Q: The target is the flavin prenyltransferase UbiX from Escherichia coli O157:H7: MKRLIVGISGASGAIYGVRLLQVLRDVTDIETHLVMSQAARQTLSLETDFSLREVQALADVTHDARDIAASISSGSFQTLGMVILPCSIKTLSGIVHSYTDGLLTRAADVVLKERRPLVLCVRETPLHLGHLRLMTQAAEIGAVIMPPVPAFYHRPQSLDDVINQTVNRVLDQFAITLPEDLFARWQGA

The starting design is a nanobody: EVQLVESGGGLVQAGGSLRLFCAASGFSVEHRFVAWLRQAPGKRREWVADIFNDGDIRYADSVKDRFTISRDNAKNTVSLQMNSLKPEDTAIYFCARLKKGSYNPDNPENMEYDYWGQGTQVTVSS

Here is the predicted structure of the unmutated complex.
Amino acid sequence: MKRLIVGISGASGAIYGVRLLQVLRDVTDIETHLVMSQAARQTLSLETDFSLREVQALADVTHDARDIAASISSGSFQTLGMVILPCSIKTLSGIVHSYTDGLLTRAADVVLKERRPLVLCVRETPLHLGHLRLMTQAAEIGAVIMPPVPAFYHRPQSLDDVINQTVNRVLDQFAITLPEDLFARWQGA
Amino acid sequence: EVQLVESGGGLVQAGGSLRLFCAASGFSVEHRFVAWLRQAPGKRREWVADIFNDGDIRYADSVKDRFTISRDNAKNTVSLQMNSLKPEDTAIYFCARLKKGSYNPDNPENMEYDYWGQGTQVTVSS
Repeated sequence: MKRLIVGISGASGAIYGVRLLQVLRDVTDIETHLVMSQAARQTLSLETDFSLREVQALADVTHDARDIAASISSGSFQTLGMVILPCSIKTLSGIVHSYTDGLLTRAADVVLKERRPLVLCVRETPLHLGHLRLMTQAAEIGAVIMPPVPAFYHRPQSLDDVINQTVNRVLDQFAITLPEDLFARWQGA
Repeated sequence: EVQLVESGGGLVQAGGSLRLFCAASGFSVEHRFVAWLRQAPGKRREWVADIFNDGDIRYADSVKDRFTISRDNAKNTVSLQMNSLKPEDTAIYFCARLKKGSYNPDNPENMEYDYWGQGTQVTVSS
């Protein structure tokens, strides 16, 4: 059983995290572990029609962000790594400084110390120098910095196409292969 | 390796009580949505009660105030306390795990389940 930690923080783009969980729902060899920050709950409500429980029910395991004793806070709990989608500047800063005041940043810190992949989908625009320095520091300690910036080479026909492309790029970081249906809908929407 | 095993069924007089147990293995009842359903003779399977992973609880109107669902995370069990039983409660009772993405906040009868127990018979005699 391969385990993937999915973090959702309070930056704009909660729909990306929801779509990642939806896509992984049918990937039977991946056990998803969801952690949402308190701010992410508010962003989810503001940006989407999904209830918190609907999002939690997409995951195999949902962790309370305040539960520092959760399995994913221990390096002995084997995982493929972690993605934070979207990743706020606050979350990025906590990771860079090992300021693990909650499970989201603690899980990321564990992933880094165990040398597992950590993908940070940082969403902030415009960026000032302080933000850029945080991203540089995160990259130096081994994180992949992957802002959810759309590409248009595939000529997206809808917002869903743009969202799906970003999610697909995230999955590539973990070498996760999807069933056929996402690619077909993505191209033919 | 995912298993759900019901127990506690039996014959009881109207007005009596029974407690059903659902023992889960291969997953945590703390982390996944588990429901009780029942199927009376000649009828469709119907949703009875569920408990969400944060402890939120729902009941069918026909059993509200008579049935109590509870969860024991340490034993990895979900229980259904059934009081004031009526002959209409006669059914095979199943516990089931919600299929991911199937949660329906407005219509619990429109949910899908990926694993089921074998069922336990409850018979209420008058």

How does it sit on the target?

A: All structures and outcomes here are computed, not measured. Numbering is sequential along each chain, with no antibody scheme.

In the binder's CDR1, H31 rests on target V61 and R32 forms a salt bridge with target D60. In CDR2, F52 lies against target R53 and Q56, while D54 and D56 pair with that arginine. In CDR3, K100 stretches along target R25, L58 and A59 and bridges to D60. Binder G101 makes a backbone hydrogen bond with target A57, and Y103 covers target R53, E54 and A57.

Q: With that as the running best, what does the swap K100→E do?

A: K100→E is expected to make a weaker binder. No reliable pose emerges, plausibly because an acid replaces the lysine that paired with target D60.

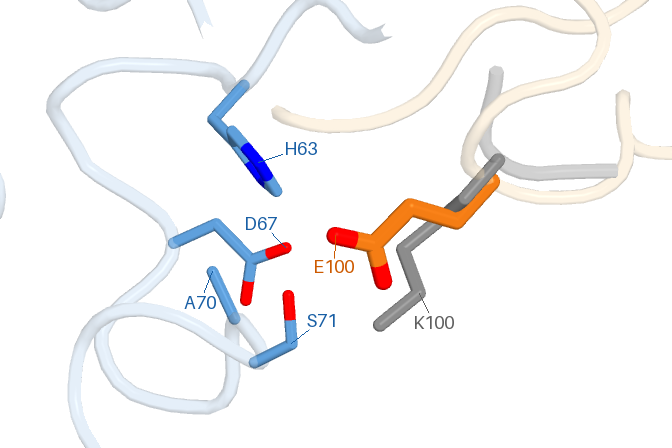
K100→E near target H63, D67, A70 and S71, with the old binder overlaid on the new pose (old side chain gray, new orange, target blue). These views use one predicted model apiece and draw its polar contacts as dashes; a bond that most other predictions lack is treated as absent in the text.

Q: What about F33→E with F52→D?

A: Weaker binding is predicted, with no settled pose. In the running best, binder F33 has no steady contact, while F52 lies on target R53 and Q56. Either swap could be responsible.

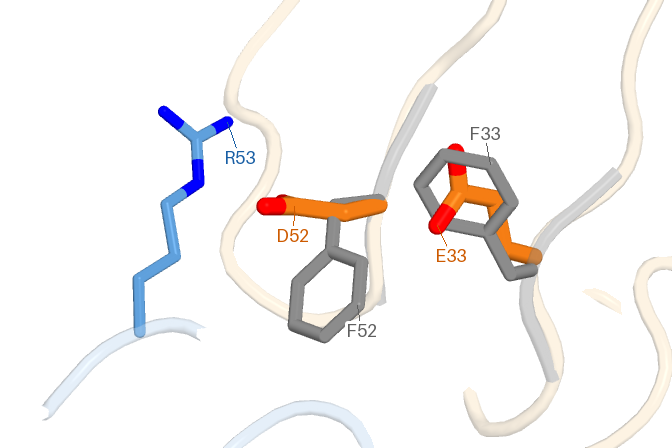
F52→D and F33→E near target R53, old binder overlaid on the new pose.

Q: And H31→Y with F52→W?

A: This mutant is expected to be a weaker binder. Larger rings may fit poorly against target V61, R53 and Q56, but its placement is too uncertain to tell.

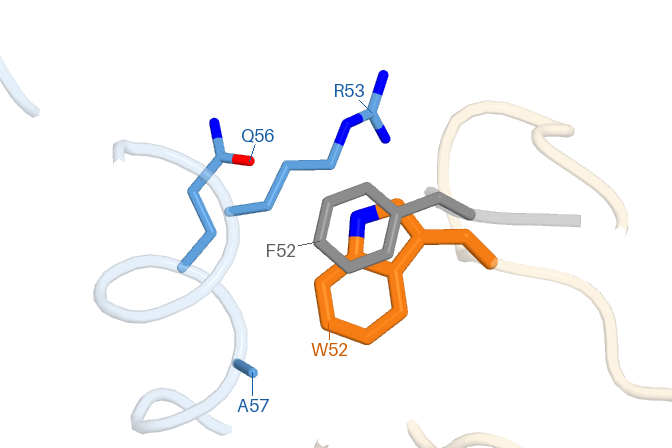
F52→W beside target R53, Q56 and A57.

Q: How does F33→D with F52→N fare?

A: Predicted binding is about unchanged, and the running best stays. The ring against target R53 and Q56 is gone and no clear pose forms, so contacts don't explain the tie.

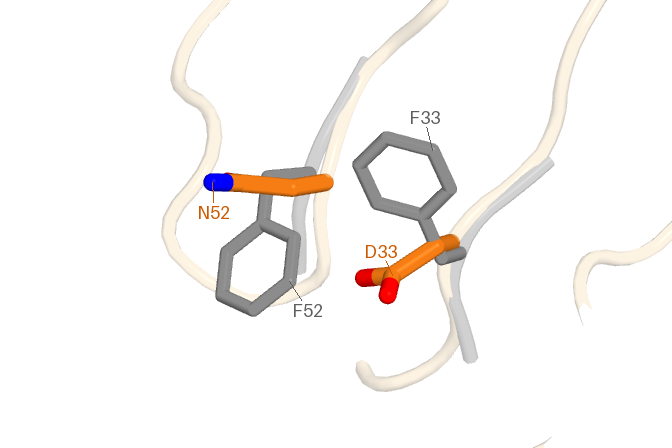
F52→N and F33→D, old binder overlaid on the new pose, with no target residue close enough to draw.

Q: What happens with F52→D and P105→E together?

A: The mutant is expected to be a weaker binder, and it finds no definite pose. It loses the ring on target R53 and Q56, and puts an acid where proline grazed target E54. Those like charges might repel, but neither swap can be singled out.

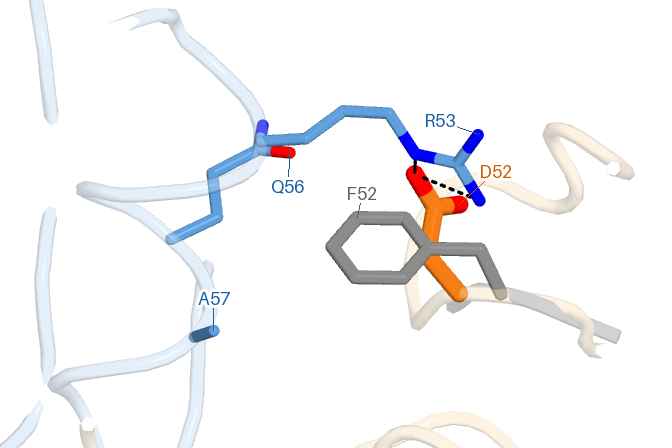
F52→D beside target R53, Q56 and A57.

Q: What of V34→I with I57→T?

A: It is probably a weaker binder, by the prediction. Neither original residue touches the target steadily and the new pose is uncertain, so any effect may be indirect.

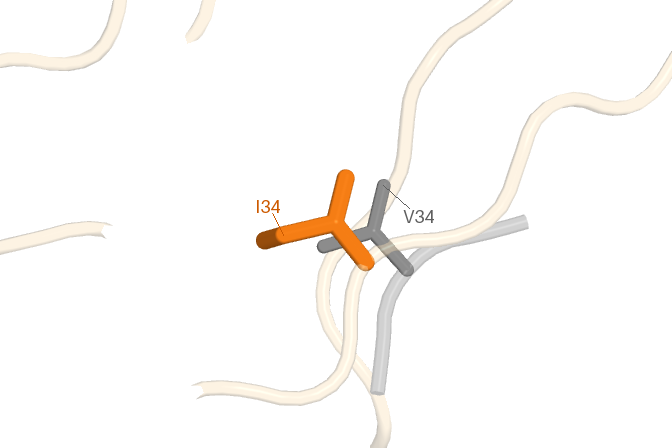
V34→I, with no target residue close enough to draw.

Q: And D54→E with K100→W?

A: Expect a weaker binder, without a dependable pose. The original residues form salt bridges with target R53 and D60, respectively. Glutamate keeps the charge at a longer reach, while tryptophan has none to offer.

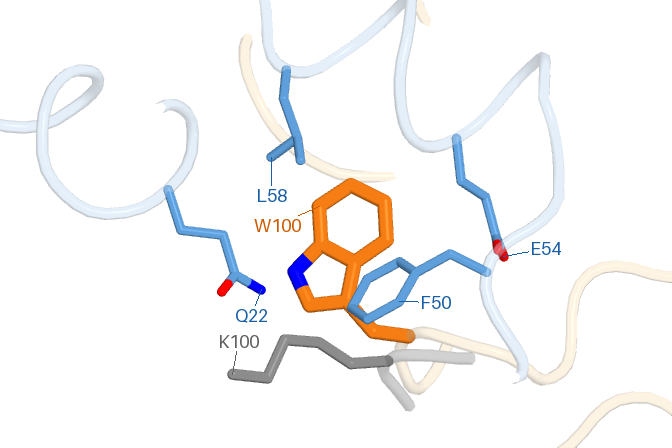
K100→W near target Q22, F50, E54 and L58, old binder overlaid on the new pose.

Q: What does K100→F with Y103→D do?

A: Binding is expected to weaken, and the pose is unresolved. The mutant gives up both the charge facing target D60 and the ring over target R53, E54 and A57. Either loss might matter.

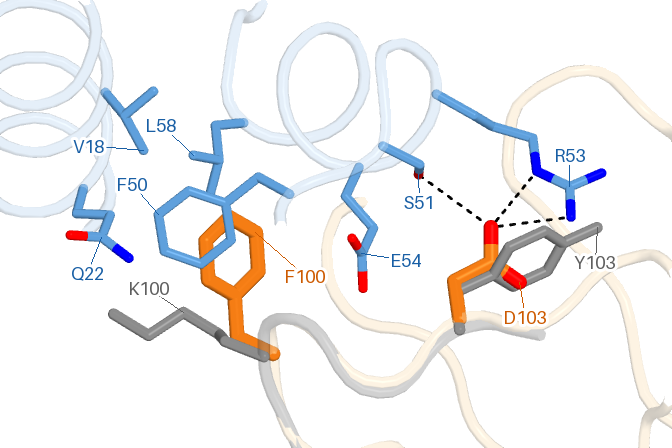
K100→F and Y103→D near target Q22, R53, E54 and L58, old binder overlaid on the new pose.

Q: How about F52→D with N53→T?

A: This mutant is expected to be a far stronger binder and becomes the running best. Binder D52 forms a salt bridge with target R53, and T53 sits against target T62, which asparagine only grazed. Binder H31 gains a backbone hydrogen bond to target T62, and D54 engages target R41 and Q56, though binder R32 loses its bridge to D60. F52→D also appears in two losing mutants, so its value seems to depend on the accompanying swap.

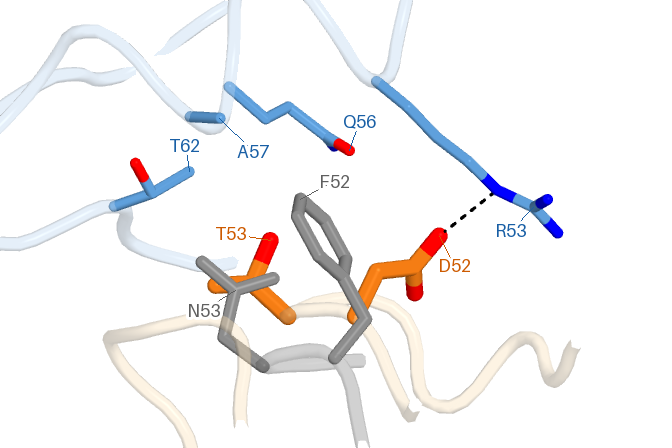
F52→D and N53→T beside target R53, Q56, A57 and T62.

Q: From there, what about G101→L with Y103→Q?

A: A far weaker binder is predicted, with no reliable pose. In the running best, glycine bonds to the backbone of target A57, and tyrosine lies on target R53 and E54. The swaps may unsettle that stretch of CDR3.

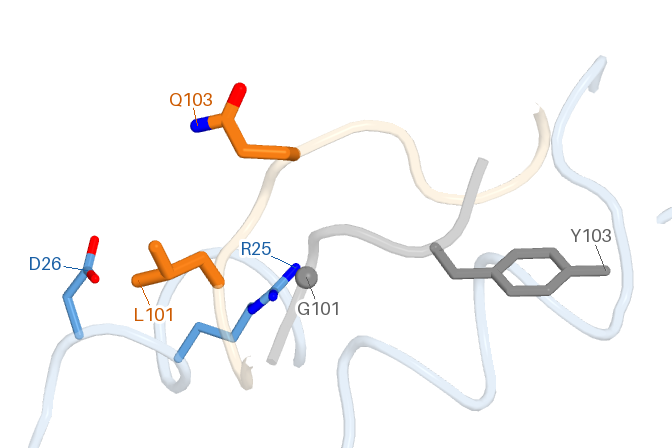
G101→L and Y103→Q near target R25 and D26, old binder overlaid on the new pose.

Q: And T53→H with K100→W?

A: Expected binding falls sharply, and the placement is unclear. Bulky rings replace the threonine on target T62 and the lysine paired with target D60, plausibly disrupting both sites.

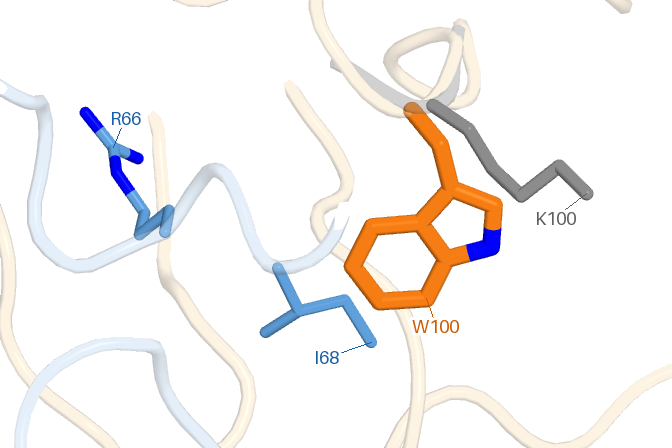
K100→W near target R66 and I68, old binder overlaid on the new pose.

Q: What comes of E30→Q with F33→I?

A: It is expected to be a stronger binder, and both swaps carry forward. Glutamine removes a negative charge near target D67, which may ease repulsion. Binder F33 has come to lie on target R53, Q56 and A57, whereas isoleucine touches just R53. Binder D52 now meets target Q56, and T53 hydrogen-bonds to it. Neither swap can be credited alone.

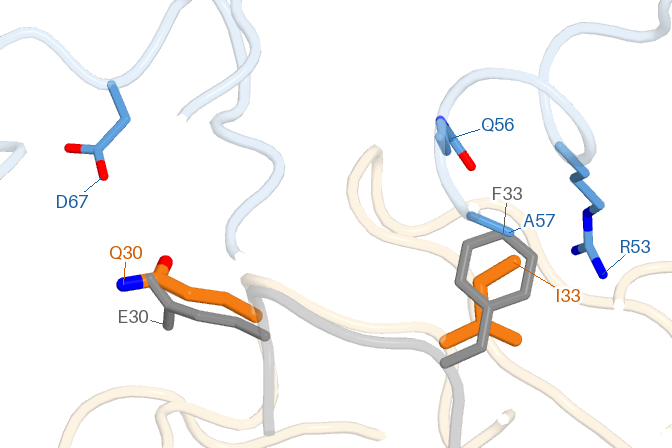
F33→I and E30→Q beside target R53, Q56, A57 and D67.

Q: What does T53→N do by itself?

A: The prediction is a far weaker binder. Asparagine still bonds to target Q56 and touches T62, and binder R32 regains target D60. However, binder I33 slips off target R53 and D52 off target Q56. Threonine's branched shape may seat its neighbours better.

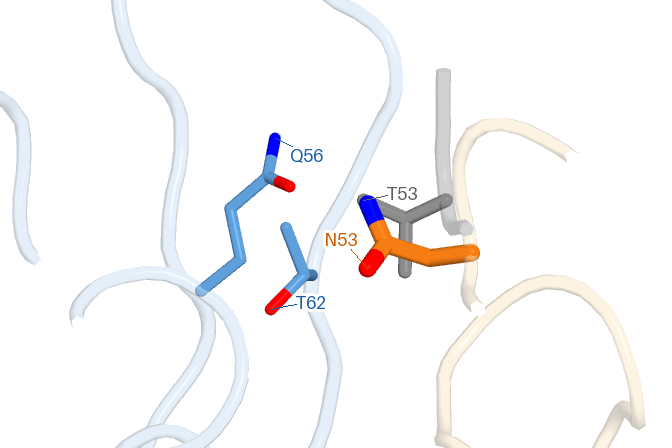
T53→N beside target Q56 and T62.

Q: And T53→S with P105→D?

A: This pair is expected to bind more weakly. Serine stays on target T62 but loses the hydrogen bond to Q56. Binder P105 has no steady contact in the running best, while aspartate bonds to target S51 but sits near the like-charged target E54. Either swap could be costly.

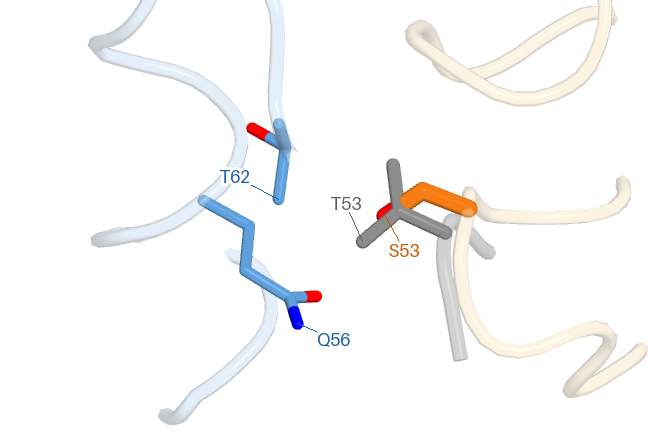
T53→S beside target Q56 and T62.

Q: How does Y103→T fare?

A: A stronger binder is expected, making this the running best. Tyrosine lies on target R53 and E54, while threonine only brushes E54. Binder N104 gains a backbone hydrogen bond to target E54, and P105 settles on target R53, although K100 leaves target R25 and A59. The smaller side chain may let the loop reseat.

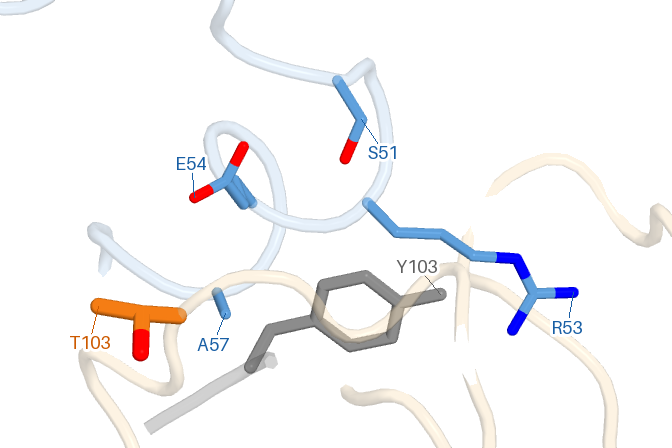
Y103→T beside target S51, R53, E54 and A57.

Q: And G101→L alone?

A: That mutant is expected to be a far weaker binder. Leucine keeps the backbone bond to target A57 and reaches target R25, but binder N104 loses its bond to target E54. Despite the added contact, the loop may need glycine's small size or flexibility.

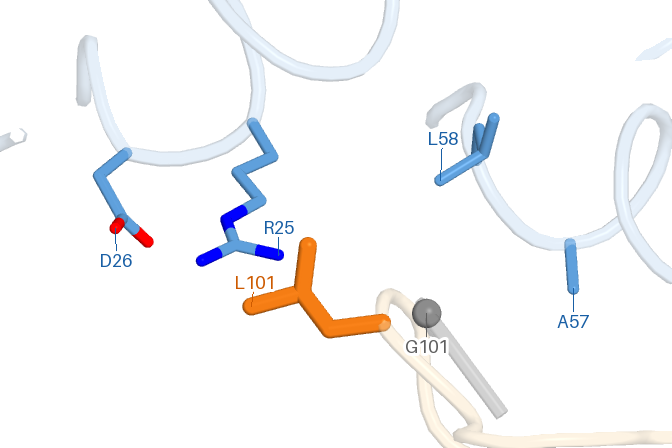
G101→L beside target R25, D26, A57 and L58.

Q: Which design comes out best overall?

A: The one carrying E30→Q, F33→I, F52→D, N53→T and Y103→T. It has a confidently modelled interface and is expected to be a far stronger binder than the start: EVQLVESGGGLVQAGGSLRLFCAASGFSVQHRIVAWLRQAPGKRREWVADIDTDGDIRYADSVKDRFTISRDNAKNTVSLQMNSLKPEDTAIYFCARLKKGSTNPDNPENMEYDYWGQGTQVTVSS

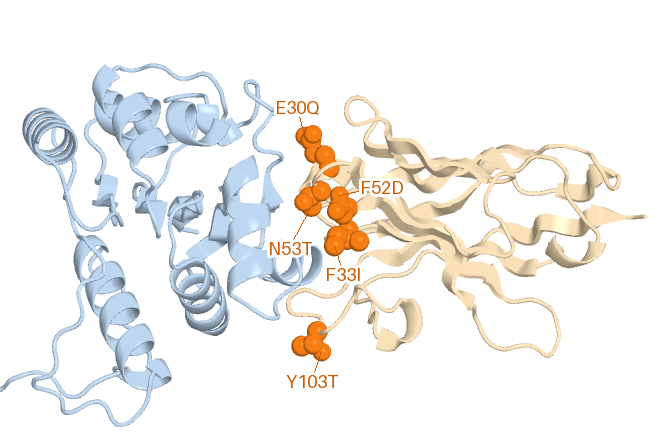
The final complex, with the target pale blue, the binder pale orange and the changed side chains as orange spheres.

Q: What does this target want from a binder?

A: The predictions favor an acidic CDR2 facing the target's arginines: binder D50 pairs with target R53, D54 and D56 pair with target R41, and D52 hydrogen-bonds to target Q56. They favor threonine at binder position 53, against target Q56 and T62. In CDR1, H31 holds target V61 and T62, and neutral Q30 with aliphatic I33 is favored as a pair. In CDR3, they favor lysine at 100 for target D60, glycine at 101 against target A57, and threonine over tyrosine at 103.

They disfavor asparagine at binder position 53, leucine at 101 and an acid at 100. Aromatic rings at 100 also look risky, though they appear only alongside other swaps.